# Reshaping a nanobody against a bacterial response regulator

The target was a response regulator from Desulfobulbaceae, possibly a single domain of it: MLKILVVDDDAANCLLLRAHLENYGKSEIADNGEEALEAVKHSLDIGEPYDLICLDIMMPMMDGNETLRNIRDMEEDAKNSGISQSPSKIIMTTALGDIKTVFESYDNLCDAYLQKPIKKAALLKALVELKLIHNANKPQTK

The starting binder was a nanobody (VHH): EVQLVESGGGVVQPGGSLRLSCVASRIISSDSMFAWYRQTPGNQRDWLATIIGETYTVYADSVKGRFTVSRDNAKNTVYLQMNSLRPEDTALYYCRDVQMFYWGQGTLVTVSS

Co-folded model of the target and the binder:
Amino acid sequence: MLKILVVDDDAANCLLLRAHLENYGKSEIADNGEEALEAVKHSLDIGEPYDLICLDIMMPMMDGNETLRNIRDMEEDAKNSGISQSPSKIIMTTALGDIKTVFESYDNLCDAYLQKPIKKAALLKALVELKLIHNANKPQTK
Amino acid sequence: EVQLVESGGGVVQPGGSLRLSCVASRIISSDSMFAWYRQTPGNQRDWLATIIGETYTVYADSVKGRFTVSRDNAKNTVYLQMNSLRPEDTALYYCRDVQMFYWGQGTLVTVSS
Repeated sequence: MLKILVVDDDAANCLLLRAHLENYGKSEIADNGEEALEAVKHSLDIGEPYDLICLDIMMPMMDGNETLRNIRDMEEDAKNSGISQSPSKIIMTTALGDIKTVFESYDNLCDAYLQKPIKKAALLKALVELKLIHNANKPQTK
Repeated sequence: EVQLVESGGGVVQPGGSLRLSCVASRIISSDSMFAWYRQTPGNQRDWLATIIGETYTVYADSVKGRFTVSRDNAKNTVYLQMNSLRPEDTALYYCRDVQMFYWGQGTLVTVSS
């Protein structure tokens, strides 16, 4: 079972992703960048890092570039201190009209991109390719 | 895992054209997302263009109007048509499956007078 963080200020998107992922892991929700950073810090502090972070980088009133960079900085610090060895997989979720901005600013910090609205098949295919699950049609169990 | 192989690079005079190809080892689906990048020595890779699905395309300002990205699903191939080439377009060009963060090996383009 995956430990999952969904970061999106739109409750409908959060519910959609939680529903898509319900058979693969437990999804925690953050509705802004500050909550996301607090959740990631806590997960690293208790030695239970997230396996997957789904991050909407174009949230209002949040510098998504700074949020993503801060997450990676925290993970690198944990790796260098011997606390954690593997960074989380980060899937950026964004609207089609924002693609240029995302690719110009954030490209080197995430593992995959998906466009909104997030289709279940596309999400599960990404999880298989990121080696988080073995088969899109067969949910993982603990 | 996905393997991507770029080709079509070479030497061309300013104002000239080249078409780069990127062949994917896995079947390209209608919702696949591919991007082209370039890199000069000592610098980060610069994003150039993205194609999503069959027809949605977006370009960096530096190449908009000169470069065109396209795909041929039957051949599992993504193309970059580069026109009106300039000396500053000299670089190693890469394709990437951006949904899966896979890179090709790159193909060299040299634009020199």

The site combined a target helix, carrying L96, I99, K100, F103, E104 and D107, with a strand around Y113 and a second helix bearing E129. The nanobody met the first helix with CDR1 residue M33, its CDR2 and framework residues such as Y37 and W47. CDR3 reached across to the strand and the second helix.

Every structure and outcome here was computed, and none was measured. Residues are numbered sequentially along each chain, not by an antibody scheme, and every change is to the nanobody.

## Round 1

S32D/F101Y reduced predicted binding relative to the starting design. S32 in CDR1 had made no steady contact, while F101 in CDR3 had rested against the target's D111. The variant added a charge and a hydroxyl, but its placement was too uncertain to show which mattered.

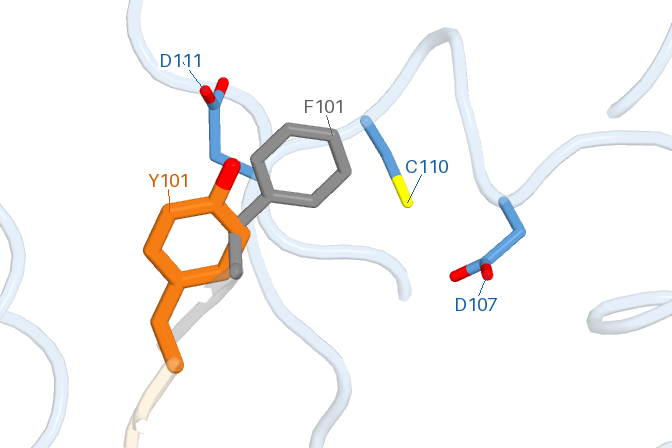
F101Y beside target D107, C110 and D111, with the old side chain gray, the new one orange and the target's residues blue. Here and below, any dashes link polar atoms that lie close in one sampled model; some don't hold up in repeat predictions, and the text doesn't count them.

## Round 2

I52S/M100H/F101H/Y102R also came out behind in the prediction. I52 in CDR2 had packed against the target's I99, while M100 and F101 had leaned on its E129 and D111. Making all three more polar may have cost useful packing, though no reliable complex emerged to confirm it.

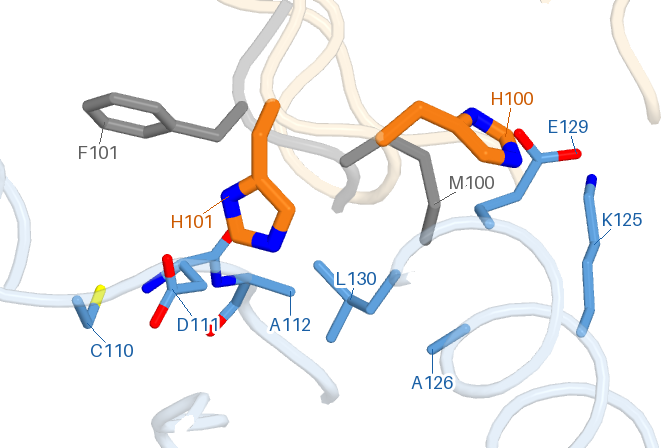
M100H and F101H near target D111, A112 and E129, with the variant laid onto the earlier design's pose.

## Round 3

Y56W/Q99M/Y102H gave a poorer predicted binder. Y56 in CDR2 had covered the target's L96 and hydrogen-bonded to its backbone, using a hydroxyl that tryptophan lacks. Q99 and Y102 had only grazed the target. The variant's position was uncertain, so the missing hydroxyl was just one possible cause.

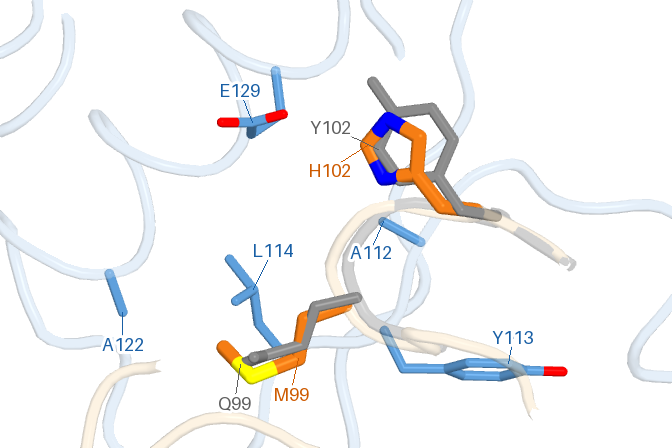
Q99M and Y102H near target A112, Y113, L114 and E129.

## Round 4

S29D/T50M/I52T was expected to hurt binding. S29 in CDR1 had no lasting contact, but T50 and I52 had sat against the target's F103 and I99. Methionine may have been too long for that spot, although the model could not place this variant with confidence.

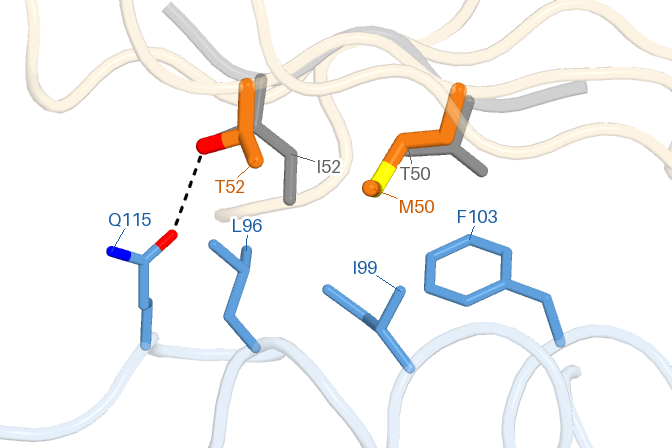
I52T and T50M near target L96, I99, F103 and Q115.

## Round 5

S29D/I52T/Q99N/M100T improved predicted binding and became the best design so far. D29 formed a salt bridge with the target's K125, and T52 traded packing on target I99 for a hydrogen bond to target Q115, while Y56 picked up the I99 contact. N99 hydrogen-bonded to the backbone of target Y113, and T100 stayed against target E129.

The new polar contacts apparently outweighed the loss of the links from Y37 and R96 to the target's D107. S29D and I52T had also appeared in round 4, so the different outcome lay in the changes accompanying them.

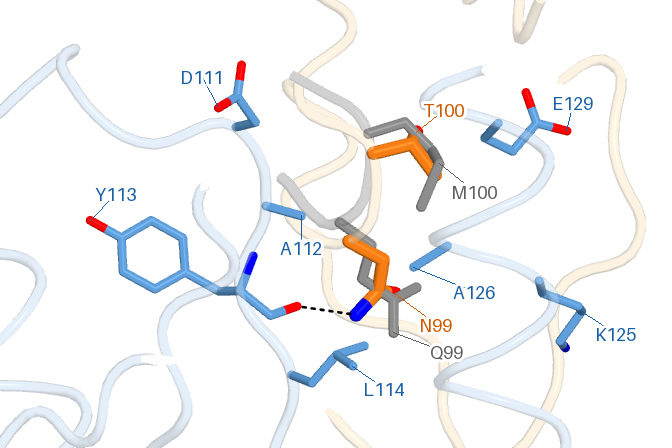
M100T and Q99N near target Y113, L114, K125 and E129.

## Round 6

With T52V/Y56R/F101Y, predicted binding fell sharply. Valine lacks the hydroxyl that T52 had offered the target's Q115, and arginine put a charge where Y56 had covered the target's hydrophobic L96 and I99. F101 had lain against target N108, C110, D111 and Y113. No dependable model of the new interface emerged.

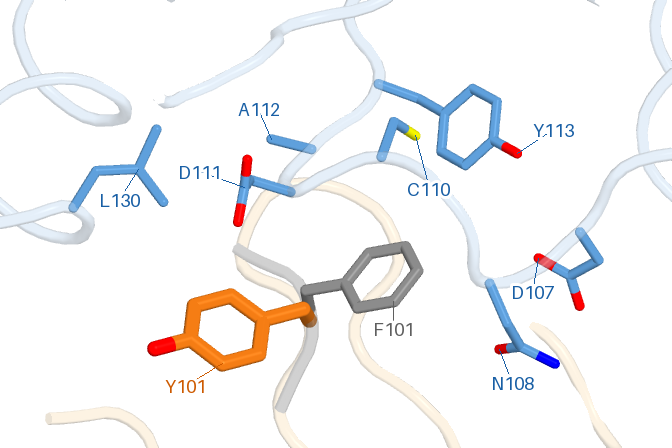
F101Y near target N108, C110, D111 and Y113.

## Round 7

Y56F/R96Y/T100V came out behind the round 5 design in the prediction. F56 still packed on the target's L96 and I99 but could not make the backbone hydrogen bond. Y96 lost R96's bond to target N108, and V98 lost its backbone pairing with target Y113. V100 stayed on target E129, so the missing hydrogen bonds seemed the likelier cost.

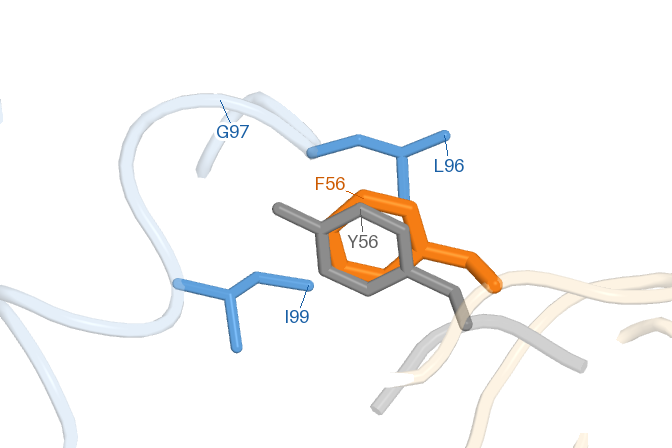
Y56F beside target L96, G97 and I99.

## Round 8

T50L/Y56R/N99Y was a much poorer predicted binder. It enlarged T50, which had sat against the target's I99 and F103, and replaced N99, which had bonded to the backbone of target Y113, with a bulky ring. It also removed the Y56 ring again. Crowding was plausible, but the complex was too uncertain to tell.

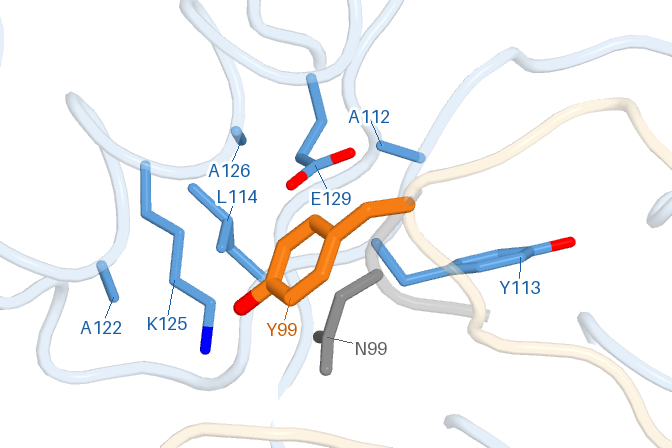
N99Y near target A112, Y113, L114 and A126.

## Round 9

V98A/N99S/F101G came out ahead in the prediction, and all three changes were carried forward. A98 kept valine's packing on the target's F103 and Y113, along with the backbone hydrogen bond to Y113. S99 gave up its predecessor's hydrogen bond, and G101 only brushed the target.

Elsewhere, M33 gained contact with target Y113, and Y37 recovered its packing and hydrogen bond with target D107. A slimmer CDR3 may have let the rest of the nanobody settle more closely.

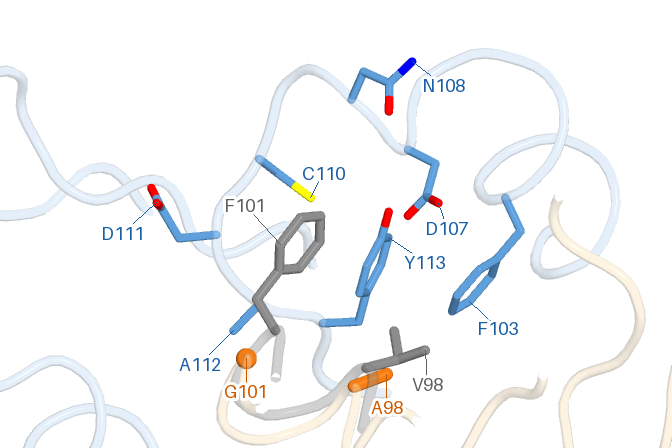
V98A and F101G near target F103, D107, D111 and Y113.

## Round 10

R26F/D31N/R96T/A98S reduced predicted binding. In CDR1, F26 lost contact with the target's K125, and N31 replaced a salt bridge to target K119 with a hydrogen bond. T96 lost R96's salt bridge to target D107, which Y37 also released. Neither S98 nor M33 now packed on target Y113. A new contact with target Y106, through Y37 and W103, apparently did not compensate.

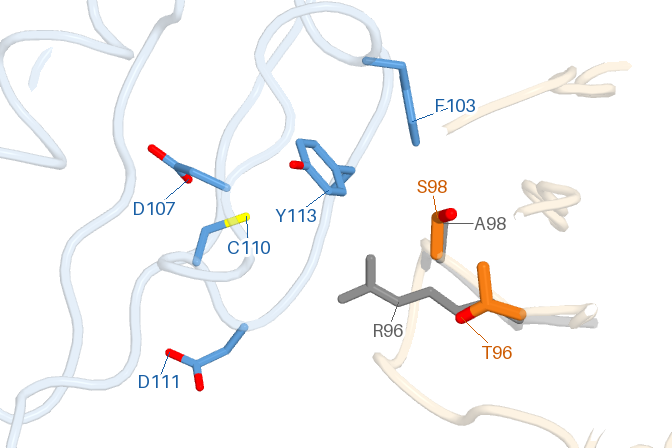
A98S and R96T near target F103, D107 and Y113.

## Round 11

D29P/Y56L/Y59P left the design far behind in the prediction. P29 could not form the salt bridge to the target's K125. L56 still touched target L96 but lost the backbone hydrogen bond and the contact with target I99. Position 59 remained marginal to the interface, though proline there may have strained the strand following CDR2.

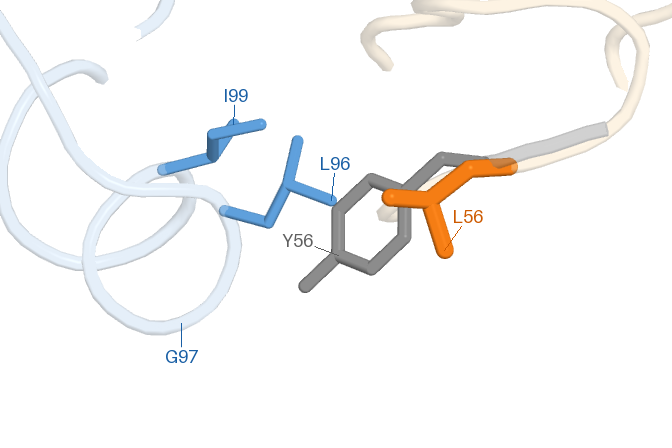
Y56L beside target L96, G97 and I99.

## Round 12

Predicted binding was reduced by D29N/T52V/S99T. Neutral N29 let go of the target's K125, and V52 exchanged the hydrogen bond to target Q115 for packing on target L96 and I99. T99, like serine, made only glancing contact. The added hydrophobic packing seemed not to repay the lost polar interactions.

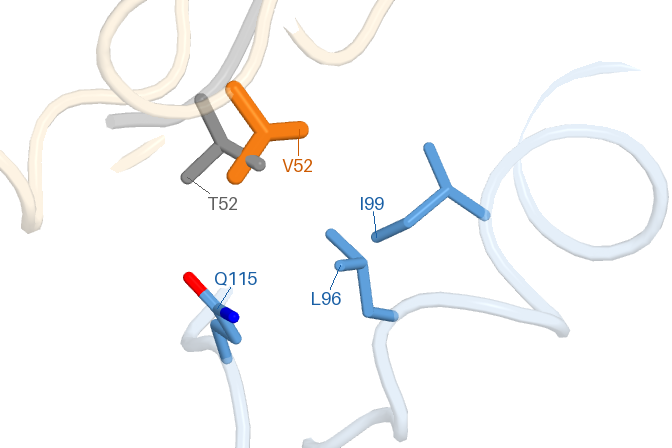
T52V near target L96, I99 and Q115.

## Round 13

R26K/Y56R/S99G/G101A was expected to hurt binding substantially. K26 did gain a salt bridge to the target's E129, and A101 a backbone hydrogen bond to target D111, while G99 remained peripheral. But R56 kept only the packing on target L96, M33 left target Y113, and D97 came near the like-charged target E129. Every variant carrying Y56R had fared very badly, though it was never tried alone.

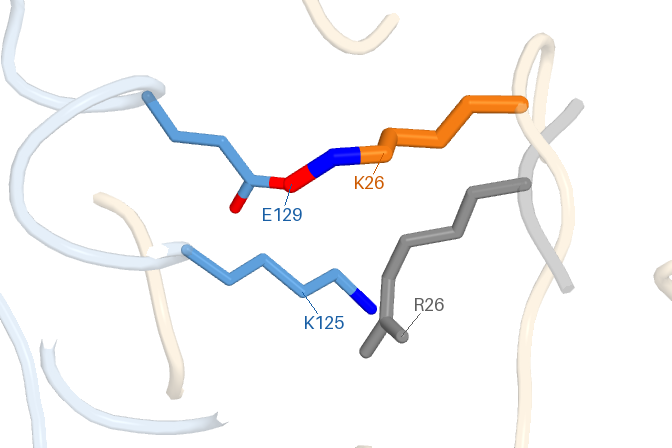
R26K beside target K125 and E129.

## Round 14

A98L/Y102T produced a far poorer predicted binder. L98 kept alanine's contacts, but M33 came off the target's F103 and Y37 came off its D107, suggesting that the larger side chain pushed its neighbours away. T102 also lost the hydrogen bond that Y102 had made to target E129. Either change could have been responsible.

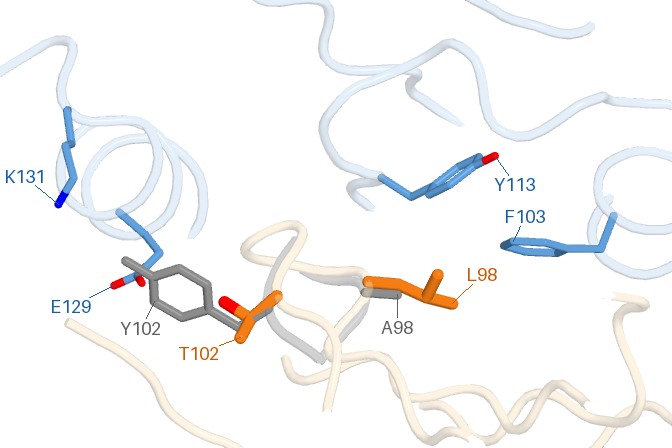
A98L and Y102T near target F103, Y113 and E129.

## Round 15

D29F/Y56H/T100N came out behind in the prediction. F29 gave up the salt bridge to the target's K125, and N100 lost its packing there while staying on target E129. H56 touched target L96 without tyrosine's hydrogen bond or its reach to target I99. A new salt bridge from R26 to target E129 apparently could not offset these losses.

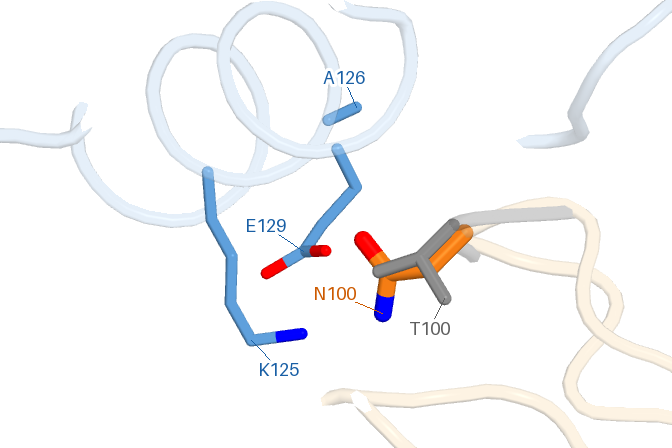
T100N beside target K125, A126 and E129.

## Round 16

D31N/Y102H was a better predicted binder and replaced the round 9 design as the best design so far. N31 stayed against the target's K119 without the salt bridge, and H102 kept tyrosine's packing and hydrogen bond with target E129. R26 no longer sat close to the like-charged target K125, which may have eased repulsion. Otherwise the contacts did little to explain the gain, and both changes had appeared separately in earlier losing combinations.

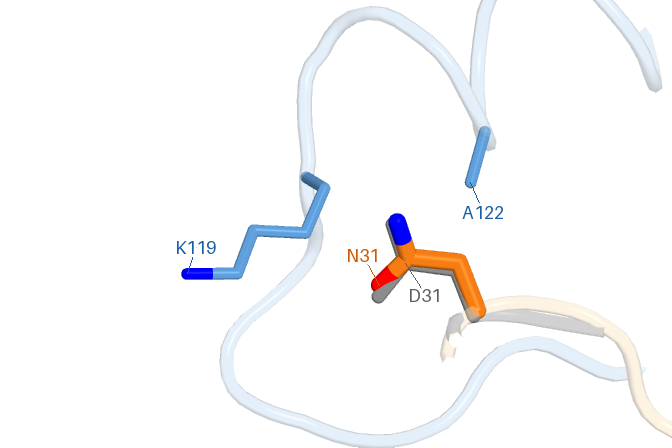
D31N beside target K119 and A122.

## Round 17

A98V/S99N/T100S/H102Y greatly reduced predicted binding. V98 and S100 kept their predecessors' contacts, N99 regained the bond to the backbone of target Y113, and Y102 bonded to the backbone of target E129. However, M33 lost target Y113, and R26 returned to the vicinity of target K125. Extra bulk in CDR3 may have undone the closer fit, but the contacts only partly explained so large a drop.

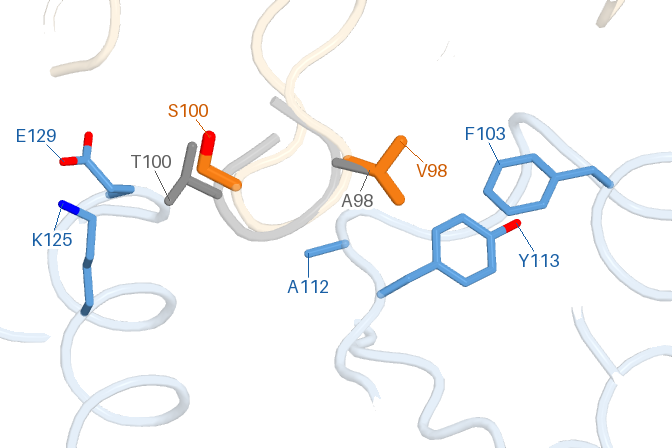
A98V and T100S near target F103, Y113, K125 and E129.

## What this target wants

The best design overall came from round 16: EVQLVESGGGVVQPGGSLRLSCVASRIIDSNSMFAWYRQTPGNQRDWLATITGETYTVYADSVKGRFTVSRDNAKNTVYLQMNSLRPEDTALYYCRDASTGHWGQGTLVTVSS

It carried S29D/D31N/I52T/V98A/Q99S/M100T/F101G/Y102H. It was a far better predicted binder than the starting design, and its interface was modelled with confidence.

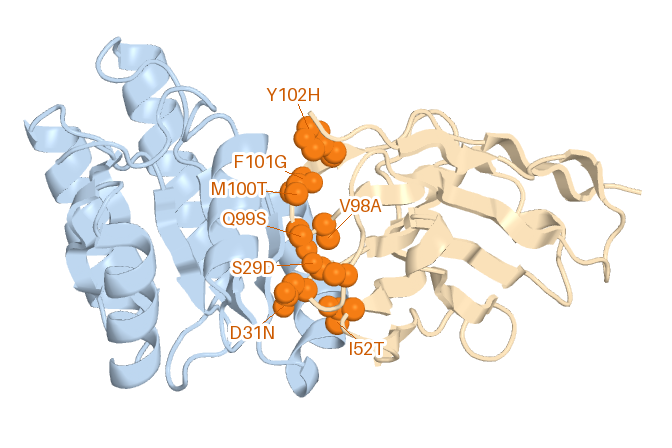
The whole final complex, with the target pale blue, the binder pale orange and the side chains that differ from the start shown as orange spheres.

The predictions favor hydrophobic cover for the target's L96, I99 and F103, supplied by the nanobody's M33, W47, T50, Y56 and A98. Tyrosine seems to suit position 56 because it both packs and bonds to the target's backbone, and every variant that replaced it fell behind.

Around that core, they favor well-placed polar groups on the nanobody: T52 for target Q115, Y37 and R96 for target D107, D61 for target K100, and H102, alongside T100, for target E129. Variants that replaced D29 also fell behind, although its salt bridge to target K125 was not among the final design's contacts.

In CDR3, the predictions favor small side chains from 98 to 101, with the backbone at 98 paired to the target's Y113. They argue against adding bulk there, replacing Y56 or R96, and removing the hydroxyl at 52. Because changes always came in groups, these preferences are inferences from recurring patterns.